# Fitting a minibinder to a helical face of a monooxygenase

The binder covers a mostly helical surface of an antibiotic biosynthesis monooxygenase from Bacteroidota, where hydrophobic side chains lie among acidic and polar ones. The binder has 71 residues and three helices. All structures here, and all verdicts on whether binding rises, falls or holds, come from computation rather than measurement.

Target sequence: MSLPKNNFYAVIFSSTKNDTLEGYAEMDEITMNLAKEQPGYLGYESVNHENKGIFISYWESMDAIENWRKNATHQMAKSNAKNWYKRYLSQICLVESSHLFEKE

Starting binder sequence: MSTAVKALLEYPVQNPSESAVELLRLLIRYFYRQAKKHAGDPKKYRRYYRNYRLARRAYRRARRRLRRQQQ

Here is the predicted structure of the unmutated complex.
């Protein structure tokens, strides 16, 4: 996966989870695989610690995000969100510049 | 069948829309590819192939309900 230098979008999903996470791992796996199939998908990063999580997905355009929200996020939100989350926040950000360092 | 897969397949049937039907088409393709990818693992193959068949059934049901809403 290779990100553009600028003018792409990040969707930041921040969450606090309930104590019971039945089905979460499988739904997360399916959702990520569906996202990879969406036109304009660029990649993702995620971290989890205890009951908190941050998931960042990267997209070429707002149209790509809107299509993804209709197919993946809407279904997940309707189906299981209240079972898994005490709260969550979704933010759409324009990435105006990037600097990547990778060790050899 | 897991709770997550059950929810993904049932919601579009109970709430049909063009986007719900499209989600089911994507799930059909996803489960089929996963079954082929895991053809060498009988337990995974059977699970994904079963999910593939269930997604096809849900797709047909959701399409039928969507057409009735448009009449």
């Amino acid at each position: 996966m290779s990100l553009p230098k600028n003018n792409f979008y990040a969707v930041i999903f921040s969450s606090t989870k309930n104590d019971t996470l039945e089905g979460y791992a499988e739904m997360d796996e399916i959702t990520m695989n569906l996202a990879k199939e969406q036109p304009g998908y660029l990649g993702y990063e995620s971290v989890n610690h205890e009951n908190k999580g941050i998931f960042i997905s990267y997209w070429e355009s707002m149209d790509a995000i809107e299509n993804w929200r209709k197919n993946a996020t809407h279904q997940m939100a309707k189906s299981n969100a209240k079972n898994w989350y005490k709260r969550y926040l979704s933010q759409i950000c324009l990435v105006e510049s990037s600097h990547l360092f990778e060790k050899e | 069948m897991s709770t997550a897969v059950k929810a993904l397949l049932e919601y579009p049937v109970q709430n049909p829309s063009e986007s719900a039907v499209e989600l089911l088409r994507l799930l059909i393709r996803y489960f089929y590819r996963q079954a082929k990818k895991h053809a060498g693992d009988p337990k995974k193959y059977r699970r994904y192939y079963r999910n593939y068949r269930l997604a096809r059934r849900a797709y047909r049901r959701a399409r039928r309900r969507l057409r009735r809403q448009q009449q």

Each design mutates the best design so far and is compared with it.

## Design 1: S19G and R53Q

Problem: Determine whether predicted binding rises after S19G and R53Q.

Solution: No, it stays flat, and neither mutation is kept. In binder helix 2, Ser19 grazes the target's Lys70, and glycine grazes Asn71 instead. Position 53, in helix 3, has no lasting target contact with either side chain.

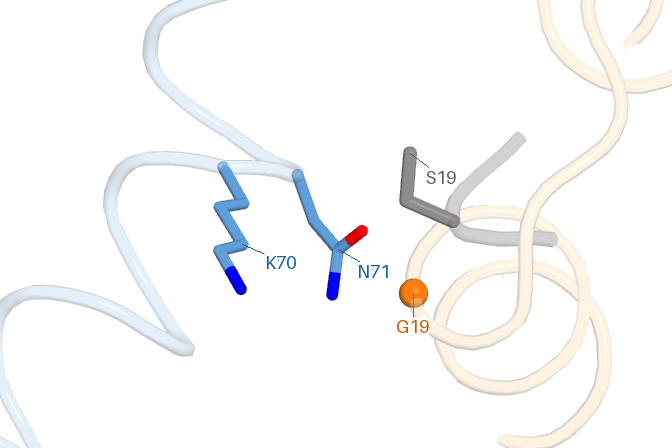
S19G near target Lys70 and Asn71, with the old side chain gray, the new one orange and target residues blue. Each close-up shows one of several predicted models, with close polar atoms joined by dashes; the text follows the consensus of the predictions, so the two can differ.

## Design 2: S19G

Problem: Does S19G alone improve predicted binding?

Solution: No, it is neither better nor worse, so serine stays. A faint contact with target Lys70 becomes one with Ala72, suggesting that the serine hydroxyl contributes little here.

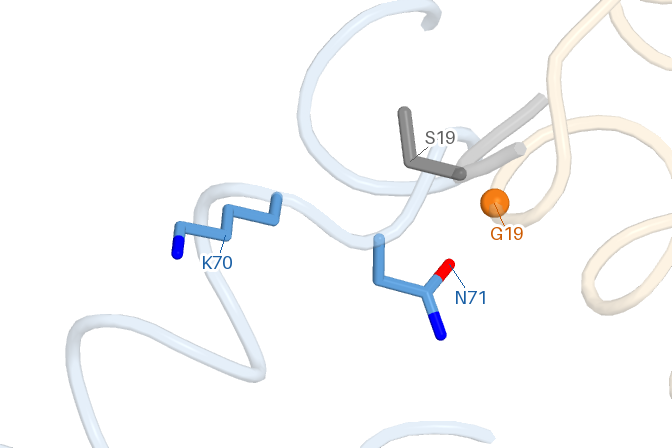
S19G beside target Lys70 and Asn71.

## Design 3: R47K and N51Y

Problem: Is the predicted effect of R47K with N51Y beneficial, detrimental or neutral?

Solution: Neutral, and the pair is set aside. Both helix 3 positions go from no stable contact to brushing target Glu26, apparently too lightly to matter.

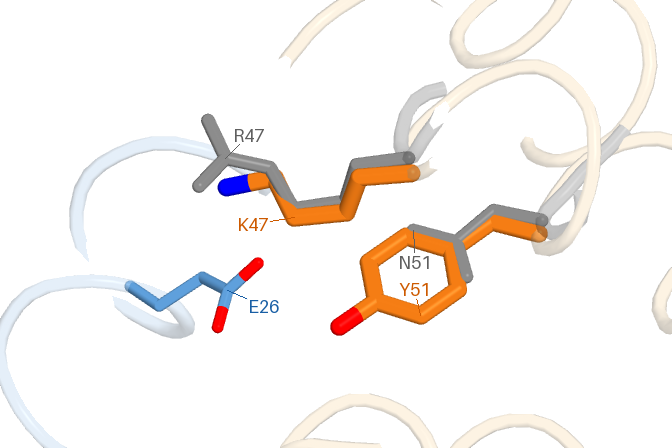
R47K and N51Y with target Glu26.

## Design 4: A4I and E22A

Problem: Determine whether predicted binding rises after A4I and E22A.

Solution: No, it holds level, and neither is kept. In helix 1, Ala4 rests against target Glu26 and Met27, while the larger isoleucine meets Gly23, Met27 and Trp84 without evident gain. Binder position 22, in helix 2, has no firm contact either way.

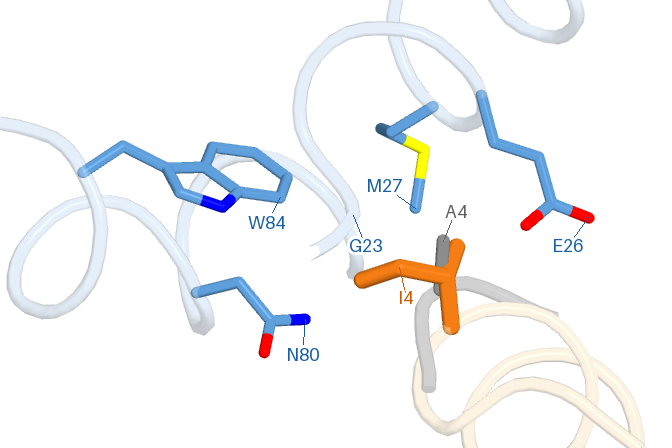
A4I among target Gly23, Glu26, Met27, Asn80 and Trp84.

## Design 5: Y30E and R33H

Problem: Do Y30E and R33H improve predicted binding?

Solution: No, this is a regression, and both are dropped. In helix 2, Tyr30 lies against target Ile30 and Asn33, and Arg33 forms a salt bridge with Glu37. The variant cannot be placed reliably. Glutamate beside a hydrophobic patch could be responsible, as could the shorter, mostly uncharged histidine.

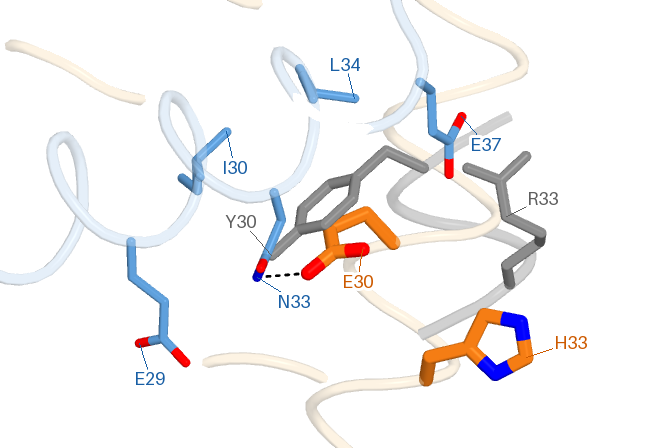
Y30E and R33H facing target Glu29, Ile30, Asn33, Leu34 and Glu37.

## Design 6: S2H, P12L, E22H and Y48K

Problem: Choose a label for the predicted effect of S2H, P12L, E22H and Y48K: beneficial, detrimental or neutral.

Solution: Detrimental, so none is kept. Ser2, in the binder's opening loop, hydrogen-bonds to target Glu26, and Tyr48 in helix 3 skims Glu29. Binder Pro12 and Glu22 lack stable contacts. Losing the serine bond may matter, but the variant's placement is uncertain and no mutation can be singled out.

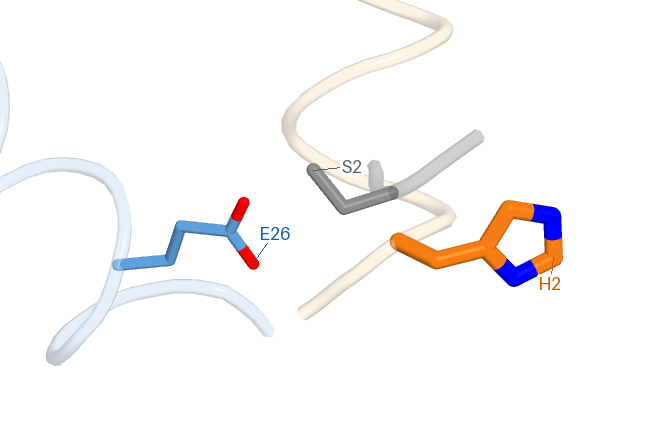
S2H beside target Glu26.

## Design 7: L8Q

Problem: Determine whether predicted binding rises after L8Q.

Solution: No, it falls, and leucine stays. In helix 1, Leu8 nestles against target Met27 and Ile30. With glutamine, no dependable binding arrangement emerges, probably because a polar amide suits this greasy spot poorly.

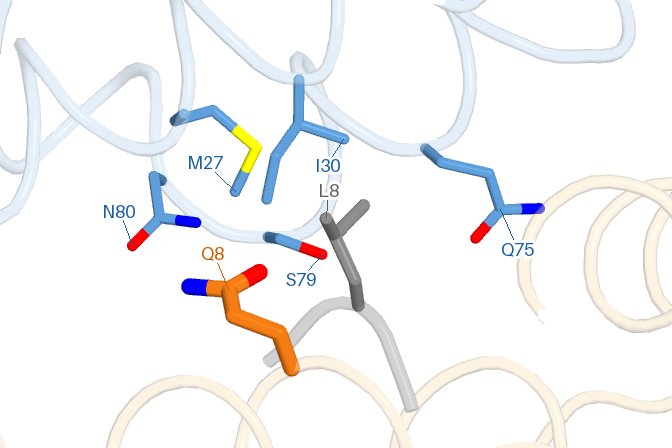
L8Q laid onto the earlier design's pose, near target Met27, Ile30, Gln75, Ser79 and Asn80.

## Design 8: S19A and R33Y

Problem: Do S19A and R33Y improve predicted binding?

Solution: No, the prediction worsens, and both are discarded. The variant has no trustworthy placement. Ser19 only grazes target Lys70 and tolerates glycine, so the likelier cause is that tyrosine cannot replace Arg33's salt bridge to Glu37.

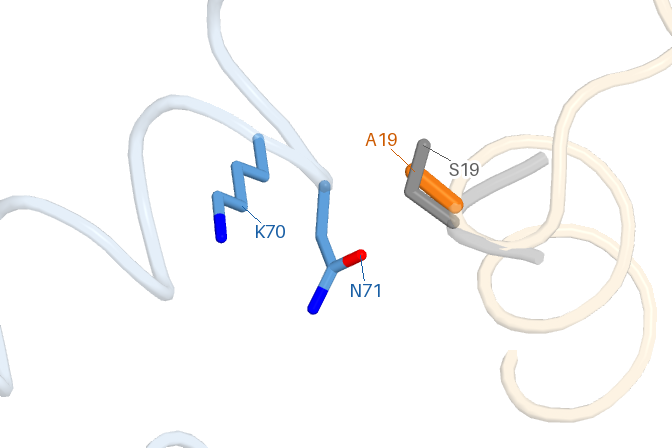
S19A laid onto the earlier design's pose, near target Lys70 and Asn71.

## Design 9: P12N and E22N

Problem: Are P12N and E22N predicted to be beneficial, detrimental or neutral?

Solution: Beneficial, and this becomes the best design so far. Asn12 lightly touches target Gln75, where proline has no steady partner, while position 22 still lacks one. Binder Val5 gains contact with target Glu26, and Leu8 loses Ile30. Removing proline may relax helix 1, and removing glutamate may ease repulsion from an acidic surface, but the effects are not separated.

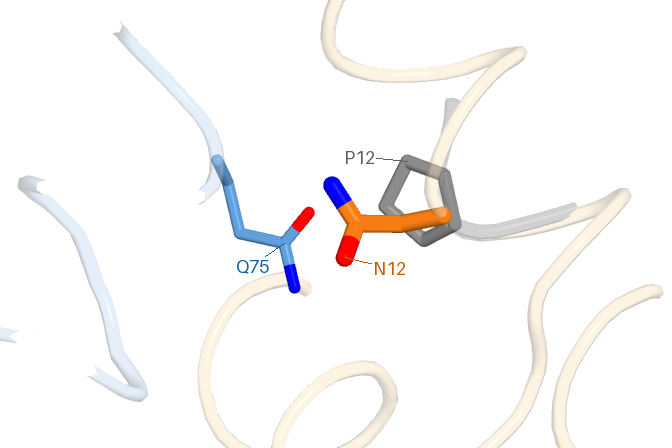
P12N beside target Gln75.

## Design 10: A7N

Problem: Determine whether predicted binding rises after A7N.

Solution: Yes, it rises, and Asn7 is carried forward. In helix 1, alanine only skims target Ser79 and Asn80, whereas asparagine sits against Ser79 and hydrogen-bonds to Asn80. Its amide seems well matched to this polar patch. Binder Tyr11 also settles against Ser79, and Ser19 bonds to the Lys70 backbone.

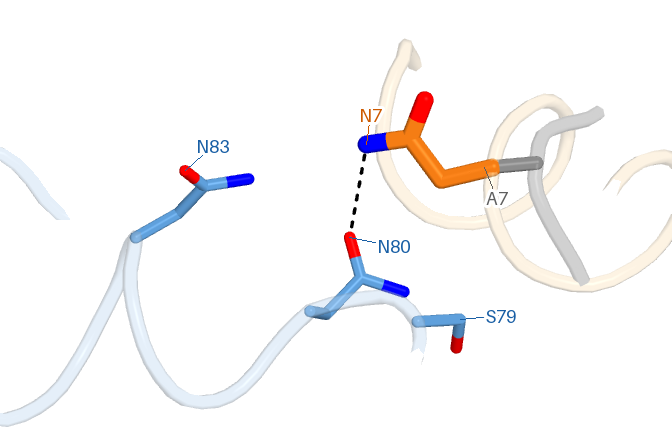
A7N with target Ser79, Asn80 and Asn83.

## Design 11: N7A, N22D, L26M and K43E

Problem: Do N7A, N22D, L26M and K43E improve predicted binding?

Solution: No, they bring a large regression and are dropped. The variant cannot be positioned with confidence. N7A removes the amide that bonds to target Asn80. Beforehand, Asn22 brushes Asn71, Leu26 in helix 2 brushes Leu34 and Gln38, and Lys43 in helix 3 has no stable partner. Added negative charge may compound the lost bond, though the causes are not isolated.

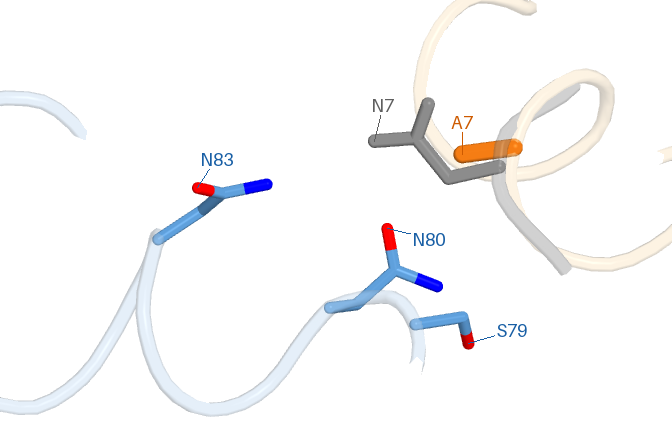
N7A with target Ser79, Asn80 and Asn83.

## Design 12: S19G and R47K

Problem: Label the predicted effect of S19G with R47K: beneficial, detrimental or neutral.

Solution: Neutral, so the best design so far stands. Glycine gives up serine's packing and hydrogen bond at target Lys70, only grazing Lys70, Asn71 and Gln75. Arg47's salt bridge to Glu26 fades to a light touch with lysine, and binder Leu8 and Tyr11 lose Gln75. The contacts do not explain why these losses are tolerated.

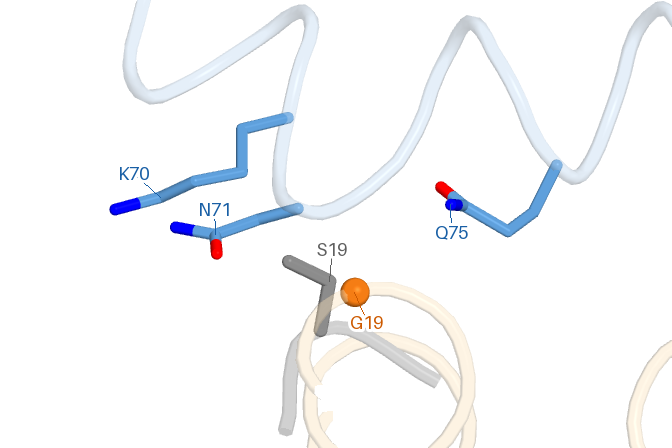
S19G near target Lys70, Asn71 and Gln75.

## Design 13: S19G, L26M, R47K and L66Y

Problem: Determine whether predicted binding rises after S19G, L26M, R47K and L66Y.

Solution: Yes, it rises, and all four are kept. Gly19 and Lys47 trade their predecessors' bonds for light contacts, as in design 12. Met26 lies against target Asn71, where leucine only brushes Leu34 and Gln38, and binder Tyr30 gains Leu34. Position 66, in helix 3, has no steady contact either way. Flexible methionine may fit better, but its effect is not separated from that of L66Y.

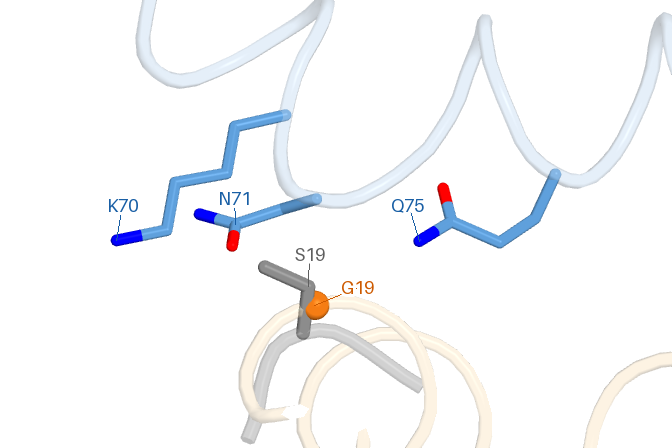
S19G near target Lys70, Asn71 and Gln75.

## Design 14: V21L and Y49R

Problem: Do V21L and Y49R improve predicted binding?

Solution: Yes, and both are retained. Neither position 21 in helix 2 nor 49 in helix 3 holds a target contact, before or after. Elsewhere, Asn7 regains its packing against target Ser79, and the Gly19 backbone hydrogen-bonds to Gln75. The benefit seems indirect, perhaps through helix stability or overall charge.

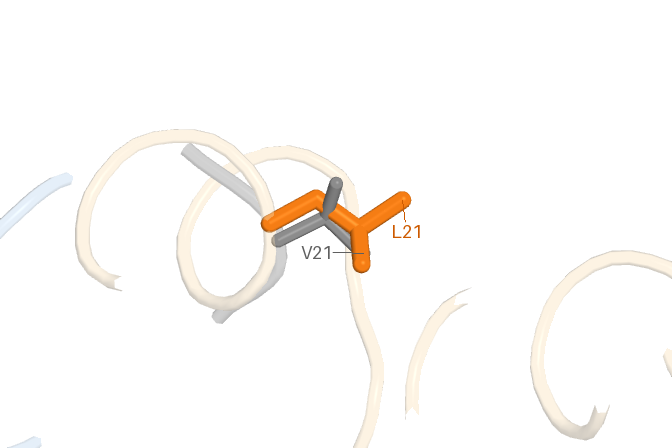
V21L, with no target residue close enough to be drawn.

## Design 15: E10R and N51Y

Problem: Are E10R and N51Y predicted to be beneficial, detrimental or neutral?

Solution: Beneficial, and both are carried forward. Asn51 only skims target Glu26, while tyrosine lies against it and hydrogen-bonds to it. Binder Lys47 gains a salt bridge to Glu26 as Val5 loses contact with it. Position 10, in helix 1, has no stable partner either way, though its charge reversal may help. Tyr51 merely brushes Glu26 in design 3, so its value may depend on context.

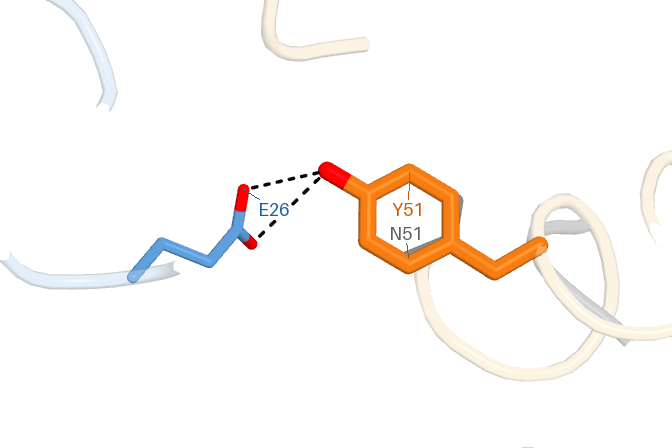
N51Y with target Glu26.

## Design 16: Y30A and Y51H

Problem: Determine whether predicted binding rises after Y30A and Y51H.

Solution: No, it falls sharply, and both tyrosines stay. Tyr30 covers target Ile30, Asn33 and Leu34, while alanine only grazes Leu34. His51 keeps the hydrogen bond to Glu26 but loses the packing. Binder Val5, Leu8 and Leu27 gain contacts, but Asn7 loses Ser79, and Leu8 and Tyr11 lose Gln75. Removing the Tyr30 ring plausibly costs most, though neither mutation is tested alone.

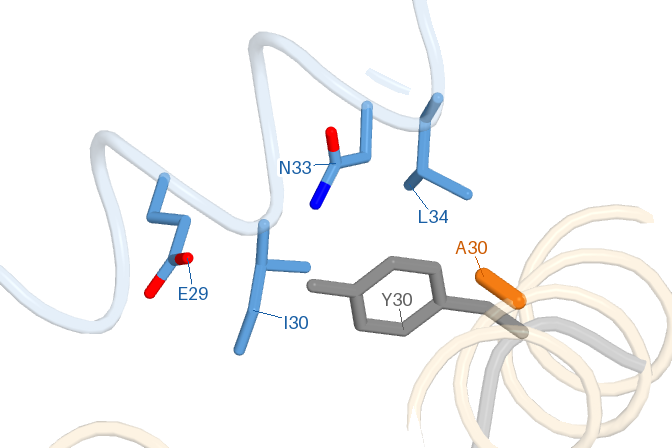
Y30A facing target Glu29, Ile30, Asn33 and Leu34.

## What this target wants

Design 15 is the overall best, with a confidently modelled interface and far better predicted binding than the start.

Final binder sequence: MSTAVKNLLRYNVQNPSEGALNLLRMLIRYFYRQAKKHAGDPKKYRKYRRYYRLARRAYRRARRRYRRQQQ

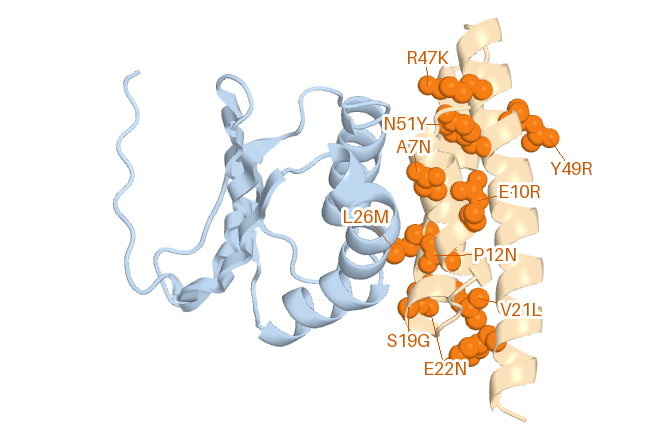
The final complex, with the target pale blue, the binder pale orange and side chains that differ from the start as orange spheres.

The predictions favor nonpolar bulk over the target's hydrophobic residues: binder Leu8 against Met27 and Met76, Tyr30 across Ile30, Asn33 and Leu34, and Phe31 on Ile30. Alanine suffices at position 4, beside target Met27 and Trp84.

On the target's polar helix, they favor a short amide at binder position 7 to bond with Asn80, the clearest isolated gain. Binder Tyr11, Asn12, Leu23 and the Gly19 backbone gather around target Gln75, while Asn22 and Met26 meet Asn71.

The target's acids call for positive charges and hydrogen-bond donors: binder Arg33 for Glu37, Ser2, Lys47 and Tyr51 for Glu26, and Thr3 for Glu22.

The predictions argue against polar glutamine at position 8. Less directly, because those mutations come in groups, they argue against shrinking or charging Tyr30, removing the charge of Arg33, and adding acidic residues to the binder.